Interviewer: Which surface of the target does this nanobody cover? The target is a bacterial 2Fe-2S iron-sulfur cluster-binding protein.

Target: MAGDREFEVELARSGVTLRVPARTSILDVVESAGLADLGSCYQGTCGSCETKLLAGSPDHRDSVLSADERAAGASMMLCVSRCASPRLVLDL

Starting binder: QVQLVESGGGLVQAGGSLRLSCAASRRTLIIVAMAWFRQAPGKEREFVAKIYSHNGRTTYGDSVKGRFTISRDKGKNTVYLQMDSLKPEDTAVYYCAAEALEGLYTDYDYEEYWGQGTQVTVSS

Structure prediction before any mutation:
Amino acid sequence: MAGDREFEVELARSGVTLRVPARTSILDVVESAGLADLGSCYQGTCGSCETKLLAGSPDHRDSVLSADERAAGASMMLCVSRCASPRLVLDL
Amino acid sequence: QVQLVESGGGLVQAGGSLRLSCAASRRTLIIVAMAWFRQAPGKEREFVAKIYSHNGRTTYGDSVKGRFTISRDKGKNTVYLQMDSLKPEDTAVYYCAAEALEGLYTDYDYEEYWGQGTQVTVSS
Repeated sequence: MAGDREFEVELARSGVTLRVPARTSILDVVESAGLADLGSCYQGTCGSCETKLLAGSPDHRDSVLSADERAAGASMMLCVSRCASPRLVLDL
Repeated sequence: QVQLVESGGGLVQAGGSLRLSCAASRRTLIIVAMAWFRQAPGKEREFVAKIYSHNGRTTYGDSVKGRFTISRDKGKNTVYLQMDSLKPEDTAVYYCAAEALEGLYTDYDYEEYWGQGTQVTVSS
């Protein structure tokens, strides 16, 4: 959305690094590259795109995780959530 | 690299229809999405419509929702913008854009490609 910035995502299991543009979700980028097939609602409400976060600071925008889960930063919803650090490392 | 060529622009009366097309070439790129933007004189460029290559999902700008339809052909090399119920405020240069991942092996960068634009003029 407005004010969103691009960032990098490293997919630790695939060994791939992707740049996520400001106007496109992590999920759409990763799925376009053929490295995941997680999407269902694309709205941050169903939980199907939840992915373990190995490094970096998420910008949580979902309606699934509790406040404690968001603070722990152990996972994030790739369809809507973004990055507050320059880079994320995901367990994909 | 991707070359984008728009066509289909022109002059049309209010209430009429036009169909824009944008042909894209591909090399070793992963096309994430193709989109239409527009810019009227003295205004900032405005998002119109977007279609995602991997699943065909579409999104629209609020000002065109319900009137414009983005689509793609077989093979996904050409995208279209069907513009119905046109209004004078739709007058603008319409730009095709492509969002792509470029890279080798394990490192992909985002690239944004733009066409030259095609003029759409809607007379009252």

Designer: A patch of strands, a helix and nearby loops. Every structure and outcome here is computed, and no affinity is measured. Numbering runs sequentially along each chain, without an antibody scheme. Each variant is compared with the template, the best design so far.

Interviewer: Would you expect Val32→Glu, in the binder's CDR1, to loosen its hold?

Designer: No, the predicted hold is about the same. Neither version settles into a reliable pose, so there are no contacts to interpret. Val32 stays.

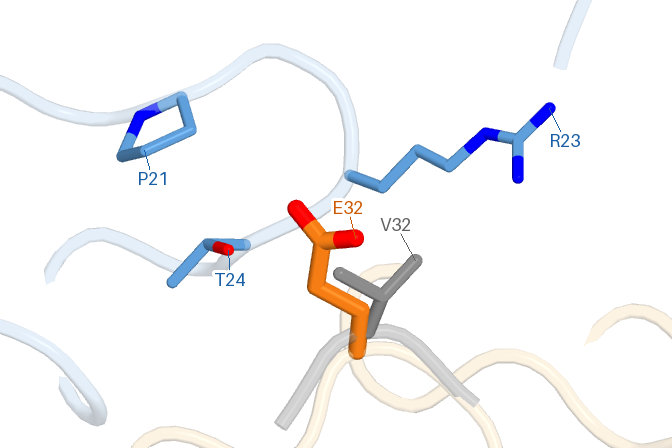
Val32→Glu near target Pro21, Arg23 and Thr24, with the old binder overlaid on the new pose: old side chain gray, new orange, target residues blue. These views use one predicted model apiece and draw its polar contacts as dashes; the description keeps to bonds found in a majority of the models.

Interviewer: What's the verdict on Gly103→Glu in CDR3?

Designer: Favourable: predicted binding improves, and this becomes the template. Glu103 has no consistent partner on the target, so contacts don't explain the gain.

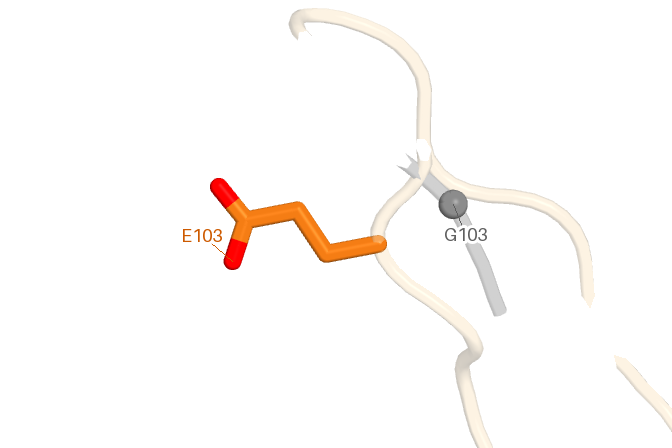
Gly103→Glu, with no target residue close enough to draw.

Interviewer: Is Thr106→Asn + Asp107→Tyr, also in CDR3, bad news?

Designer: No, predicted binding rises sharply, and both mutations are kept. Position 106 retains its backbone hydrogen bond to target Thr17 and now touches Val16. Asp107 only grazed Thr17, whereas Tyr107 lies against the target's Glu8, Thr17 and Arg19 and hydrogen-bonds to Glu8. Binder Lys50 loses a hydrogen bond to target Thr24. Either mutation could be responsible.

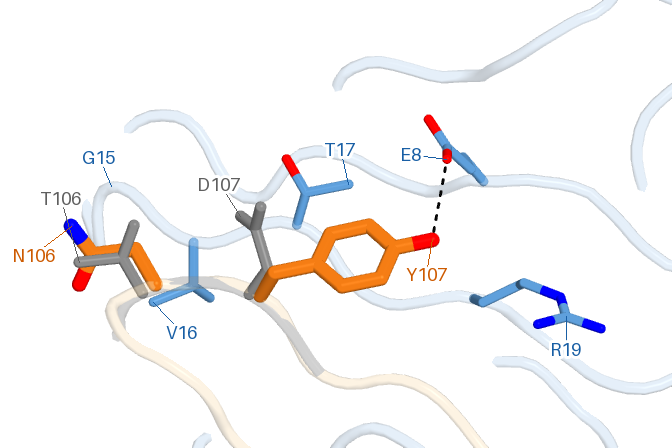
Thr106→Asn + Asp107→Tyr beside target Glu8, Val16, Thr17 and Arg19.

Interviewer: Does reverting with Asn106→Thr loosen the hold?

Designer: No, the modelled hold is much the same, and Asn106 stays. Threonine makes the same contacts with target Val16 and Thr17. That credits the earlier gain to Tyr107, whose ring probably covers the strands better than a short aspartate.

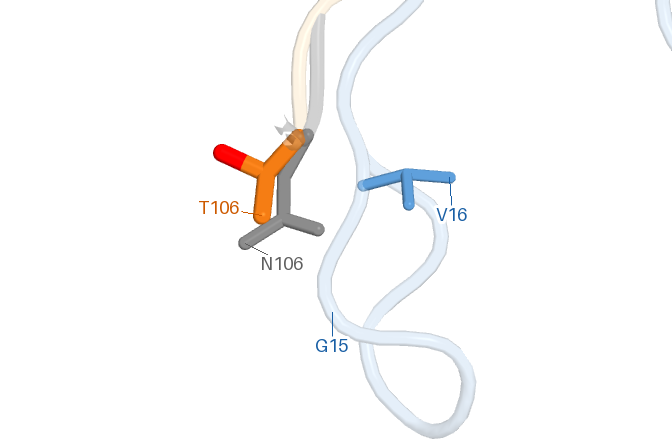
Asn106→Thr beside target Gly15 and Val16.

Interviewer: How do you judge Asn55→Asp in CDR2?

Designer: Unfavourable, with far weaker predicted binding, so it's dropped. The hydrogen bond to target Tyr42 survives, and binder His54 and Leu101 even gain contacts. Those changes don't explain the loss; perhaps a negative charge is unwelcome near the target's Glu31 and Asp28.

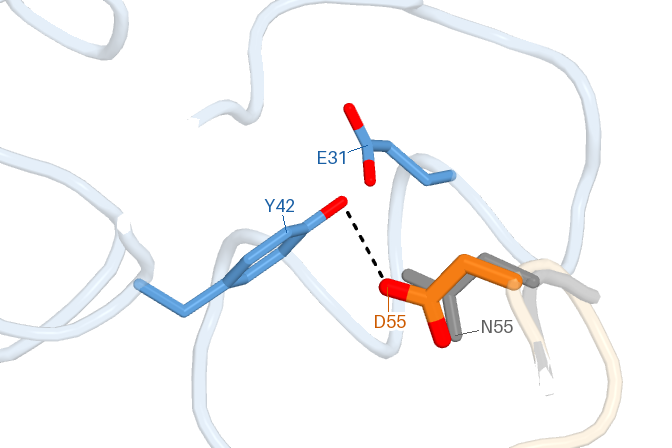
Asn55→Asp beside target Glu31 and Tyr42.

Interviewer: Is His54→Lys + Tyr110→Met, in CDR2 and CDR3, bad news?

Designer: Yes, predicted binding suffers badly, and neither is kept. His54 rests on the target helix at Asp28, Glu31 and Ser32, hydrogen-bonding to the latter two; lysine only touches Glu31. Met110 gives up tyrosine's hydrogen bond to target Glu6, lying against Pro21, Thr24 and Val29 and making a backbone hydrogen bond to Arg19. The blame can't be divided.

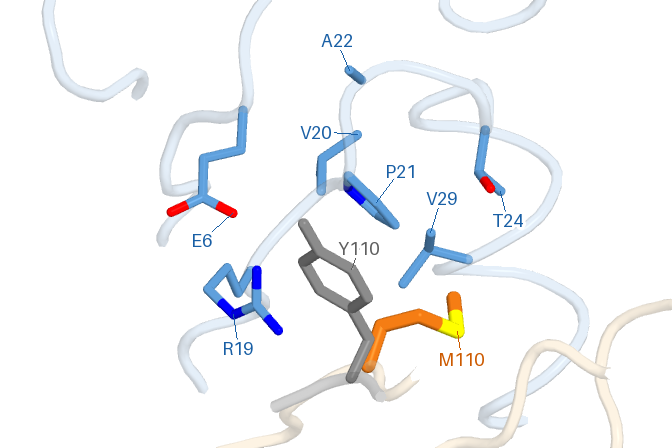
Tyr110→Met among target Glu6, Arg19, Pro21, Thr24 and Val29.

Interviewer: Would you expect Tyr52→Phe in CDR2 to weaken the grip?

Designer: No, the computed grip is about equal, and the template stands. Both rings lie against target Asp28, so the hydroxyl seems dispensable. Binder Lys50 regains its bond to Thr24 without evident benefit.

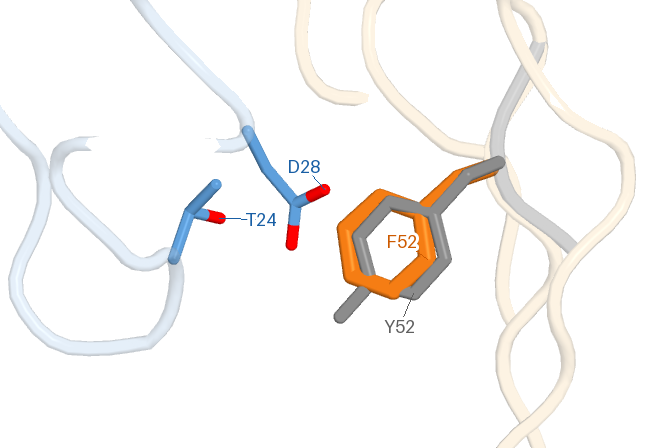
Tyr52→Phe beside target Thr24 and Asp28.

Interviewer: And the verdict on Ile30→Tyr in CDR1?

Designer: Unfavourable: predicted binding weakens, so Ile30 stays. Isoleucine touches target Ser32, while tyrosine finds no lasting contact. Packing also disappears between binder Glu99 and target Pro21, and between binder Tyr110 and target Glu6. The ring may be too bulky to sit against the helix.

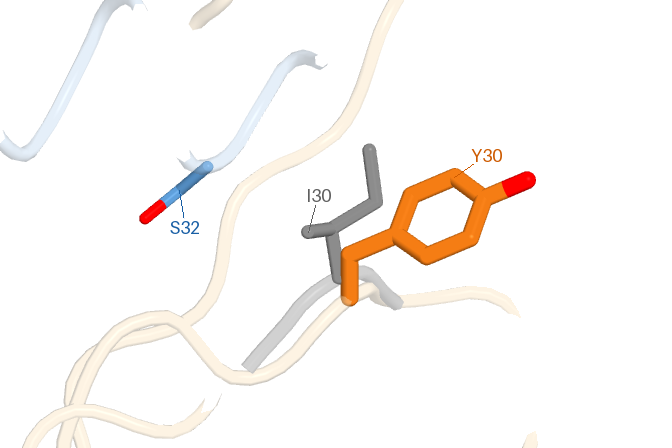
Ile30→Tyr near target Ser32.

Interviewer: Does Tyr110→Gly spell trouble?

Designer: No, the prediction is neutral, and Tyr110 stays. The ring's contacts with the target's Glu6 and Pro21 vanish, but glycine's backbone hydrogen-bonds to Arg19, which also gains a salt bridge from binder Glu111. The shifting contacts may compensate. That casts suspicion on His54→Lys in the earlier pair, though methionine needn't behave like glycine.

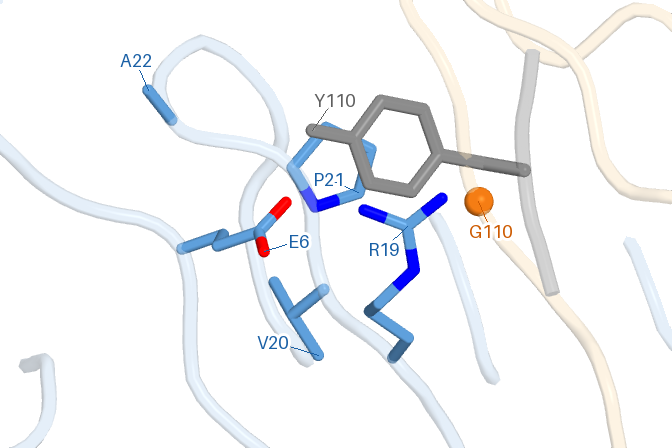
Tyr110→Gly near target Glu6, Arg19 and Pro21.

Interviewer: Would Tyr108→His in CDR3 loosen the hold?

Designer: Yes, the predicted hold loosens greatly, so it's rejected. Tyr108 reaches the target's Val16, Leu18, Ala33 and Leu35, a hydrophobic patch between strand and helix. Histidine keeps the backbone hydrogen bonds to Thr17 and Arg19 but loses Ala33 and Leu35. Its smaller, more polar ring probably fills that space poorly.

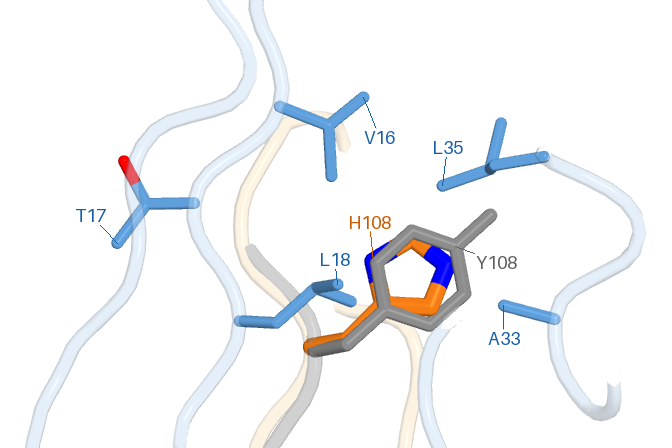
Tyr108→His among target Val16, Leu18, Ala33 and Leu35.

Interviewer: Where do you land on Asn106→Gly?

Designer: Neutral: expected binding is about the same, and the template stands. Contact with target Val16 goes, but the backbone bond to Thr17 persists. With three residues performing alike here, the main chain appears to do the work.

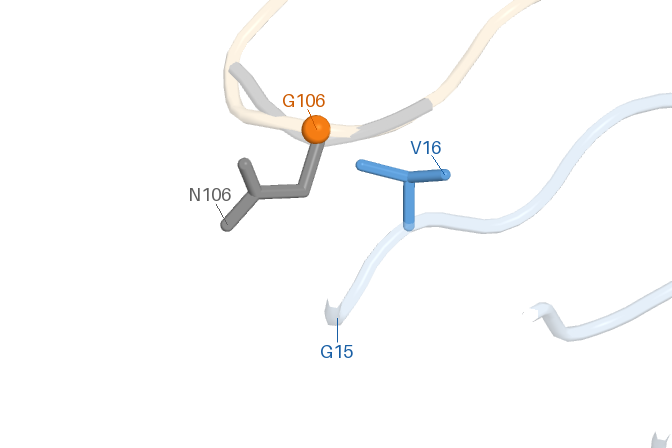
Asn106→Gly beside target Gly15 and Val16.

Interviewer: Is the binder's Val32→Asn bad news?

Designer: Yes, modelled binding suffers, so valine stays. Asparagine still touches target Ser32 and adds a hydrogen bond to it. However, binder Leu101 shifts from target Val29 toward Ser32 and Ala33, and binder Tyr110 stops packing against Glu6. In this pose, the new bond may not repay the disturbance.

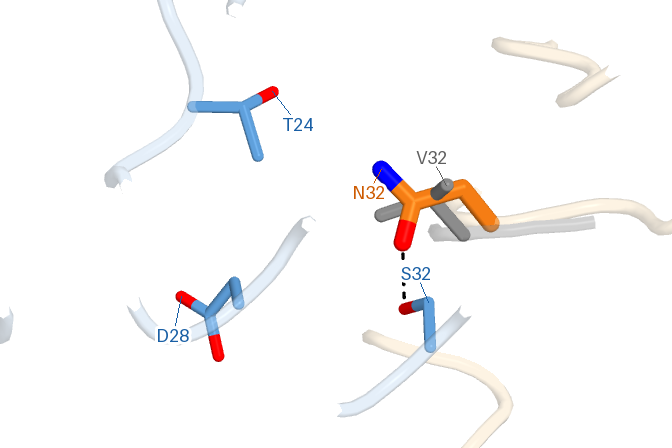
Binder Val32→Asn near target Thr24, Asp28 and Ser32.

Interviewer: Would you expect Leu101→Trp in CDR3 to slacken the hold?

Designer: Yes, considerably, by the prediction, and Leu101 stays. Tryptophan keeps leucine's contact with target Val29 and adds Arg19, but binder Tyr108 loses target Leu35, and binder Tyr110 no longer lies against Glu6. The large ring plausibly crowds its neighbours.

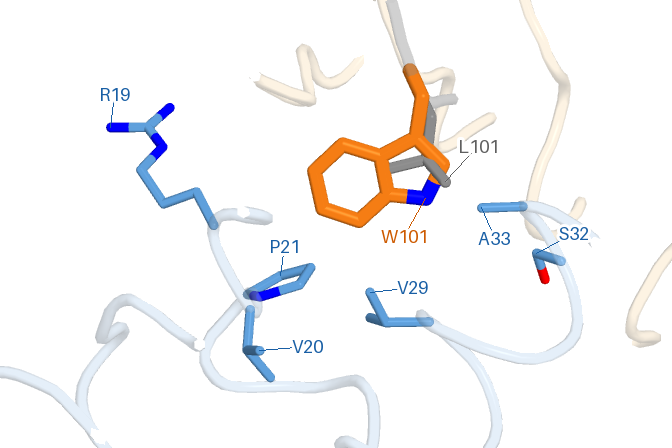
Leu101→Trp among target Arg19, Val29, Ser32 and Ala33.

Interviewer: What's the verdict on Arg57→His + Asp109→Trp, in CDR2 and CDR3?

Designer: Unfavourable: predicted binding falls steeply, and both are discarded. In the template, Arg57 forms a salt bridge with target Asp28 and touches Tyr42, while Asp109 pairs with target Arg19. The variant has no dependable pose. Removing both charge pairs is a likely cause, but their shares are unknown.

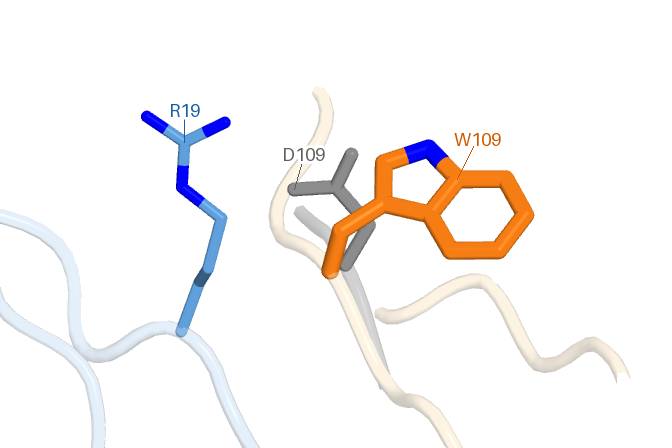
Asp109→Trp near target Arg19.

Interviewer: Is His54→Asp + Tyr107→Lys bad news?

Designer: Yes, computed binding drops heavily and the pose becomes uncertain, so the template stands. The pair removes histidine's hold on the target helix and tyrosine's cover over the strands. Aspartate might also repel the target's Asp28 and Glu31, though neither mutation is isolated.

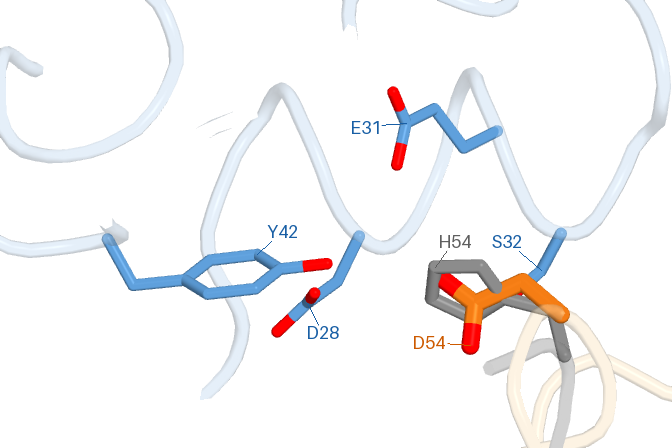
His54→Asp near target Asp28, Glu31, Ser32 and Tyr42.

Interviewer: Would Glu99→Leu in CDR3 loosen the hold?

Designer: No, the predicted hold tightens, making this the template. Glutamate touches target Pro21 and hydrogen-bonds to Thr24; leucine nestles against both. A nonpolar side chain probably suits the proline ring and threonine methyl better than a charge, even though binder Asp109 and Tyr110 lose some packing.

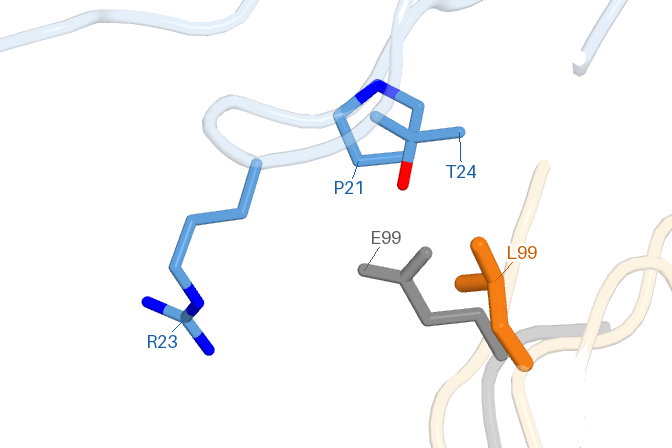
Glu99→Leu beside target Pro21, Arg23 and Thr24.

Interviewer: Which design comes out best?

Designer: The one carrying Glu99→Leu + Gly103→Glu + Thr106→Asn + Asp107→Tyr. It's predicted to bind far better than the start, with a confidently modelled interface.

Final binder: QVQLVESGGGLVQAGGSLRLSCAASRRTLIIVAMAWFRQAPGKEREFVAKIYSHNGRTTYGDSVKGRFTISRDKGKNTVYLQMDSLKPEDTAVYYCAALALEELYNYYDYEEYWGQGTQVTVSS

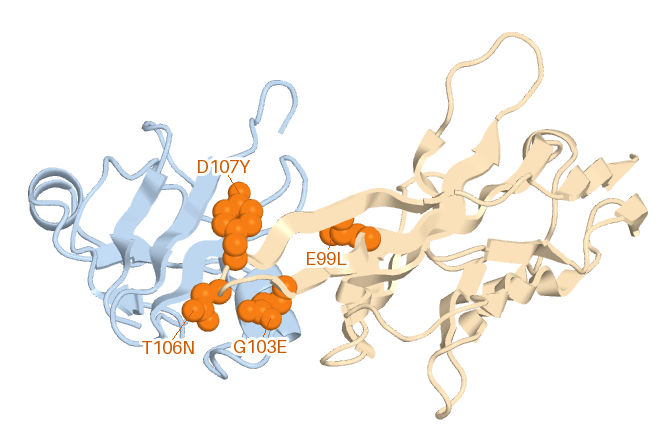
The whole final complex, target pale blue and binder pale orange, with side chains that differ from the start as orange spheres.

Interviewer: So what does this target want from a binder?

Designer: The predictions favour a CDR3 that pairs its backbone with target Thr17 and Arg19, with Tyr107 covering the strands and Tyr108 filling the hydrophobic patch. They favour leucine at binder positions 99 and 101, against target Pro21 and Val29, and compact nonpolar residues at 30 and 32, beside the helix. Glu103 helps for reasons unseen.

Around that core, the favoured design has His54 hydrogen-bonding to the helix, neutral Asn55 at target Tyr42, and salt bridges from binder Arg57, Asp109 and Glu112 to target Asp28, Arg19 and Arg23 respectively. Of those binder residues, only Asn55 is tested alone.

Binder positions 52, 106 and 110 tolerate some change. The predictions discourage bulky rings at 30 and 101, asparagine at 32, a negative charge at 55 and a smaller polar ring at 108.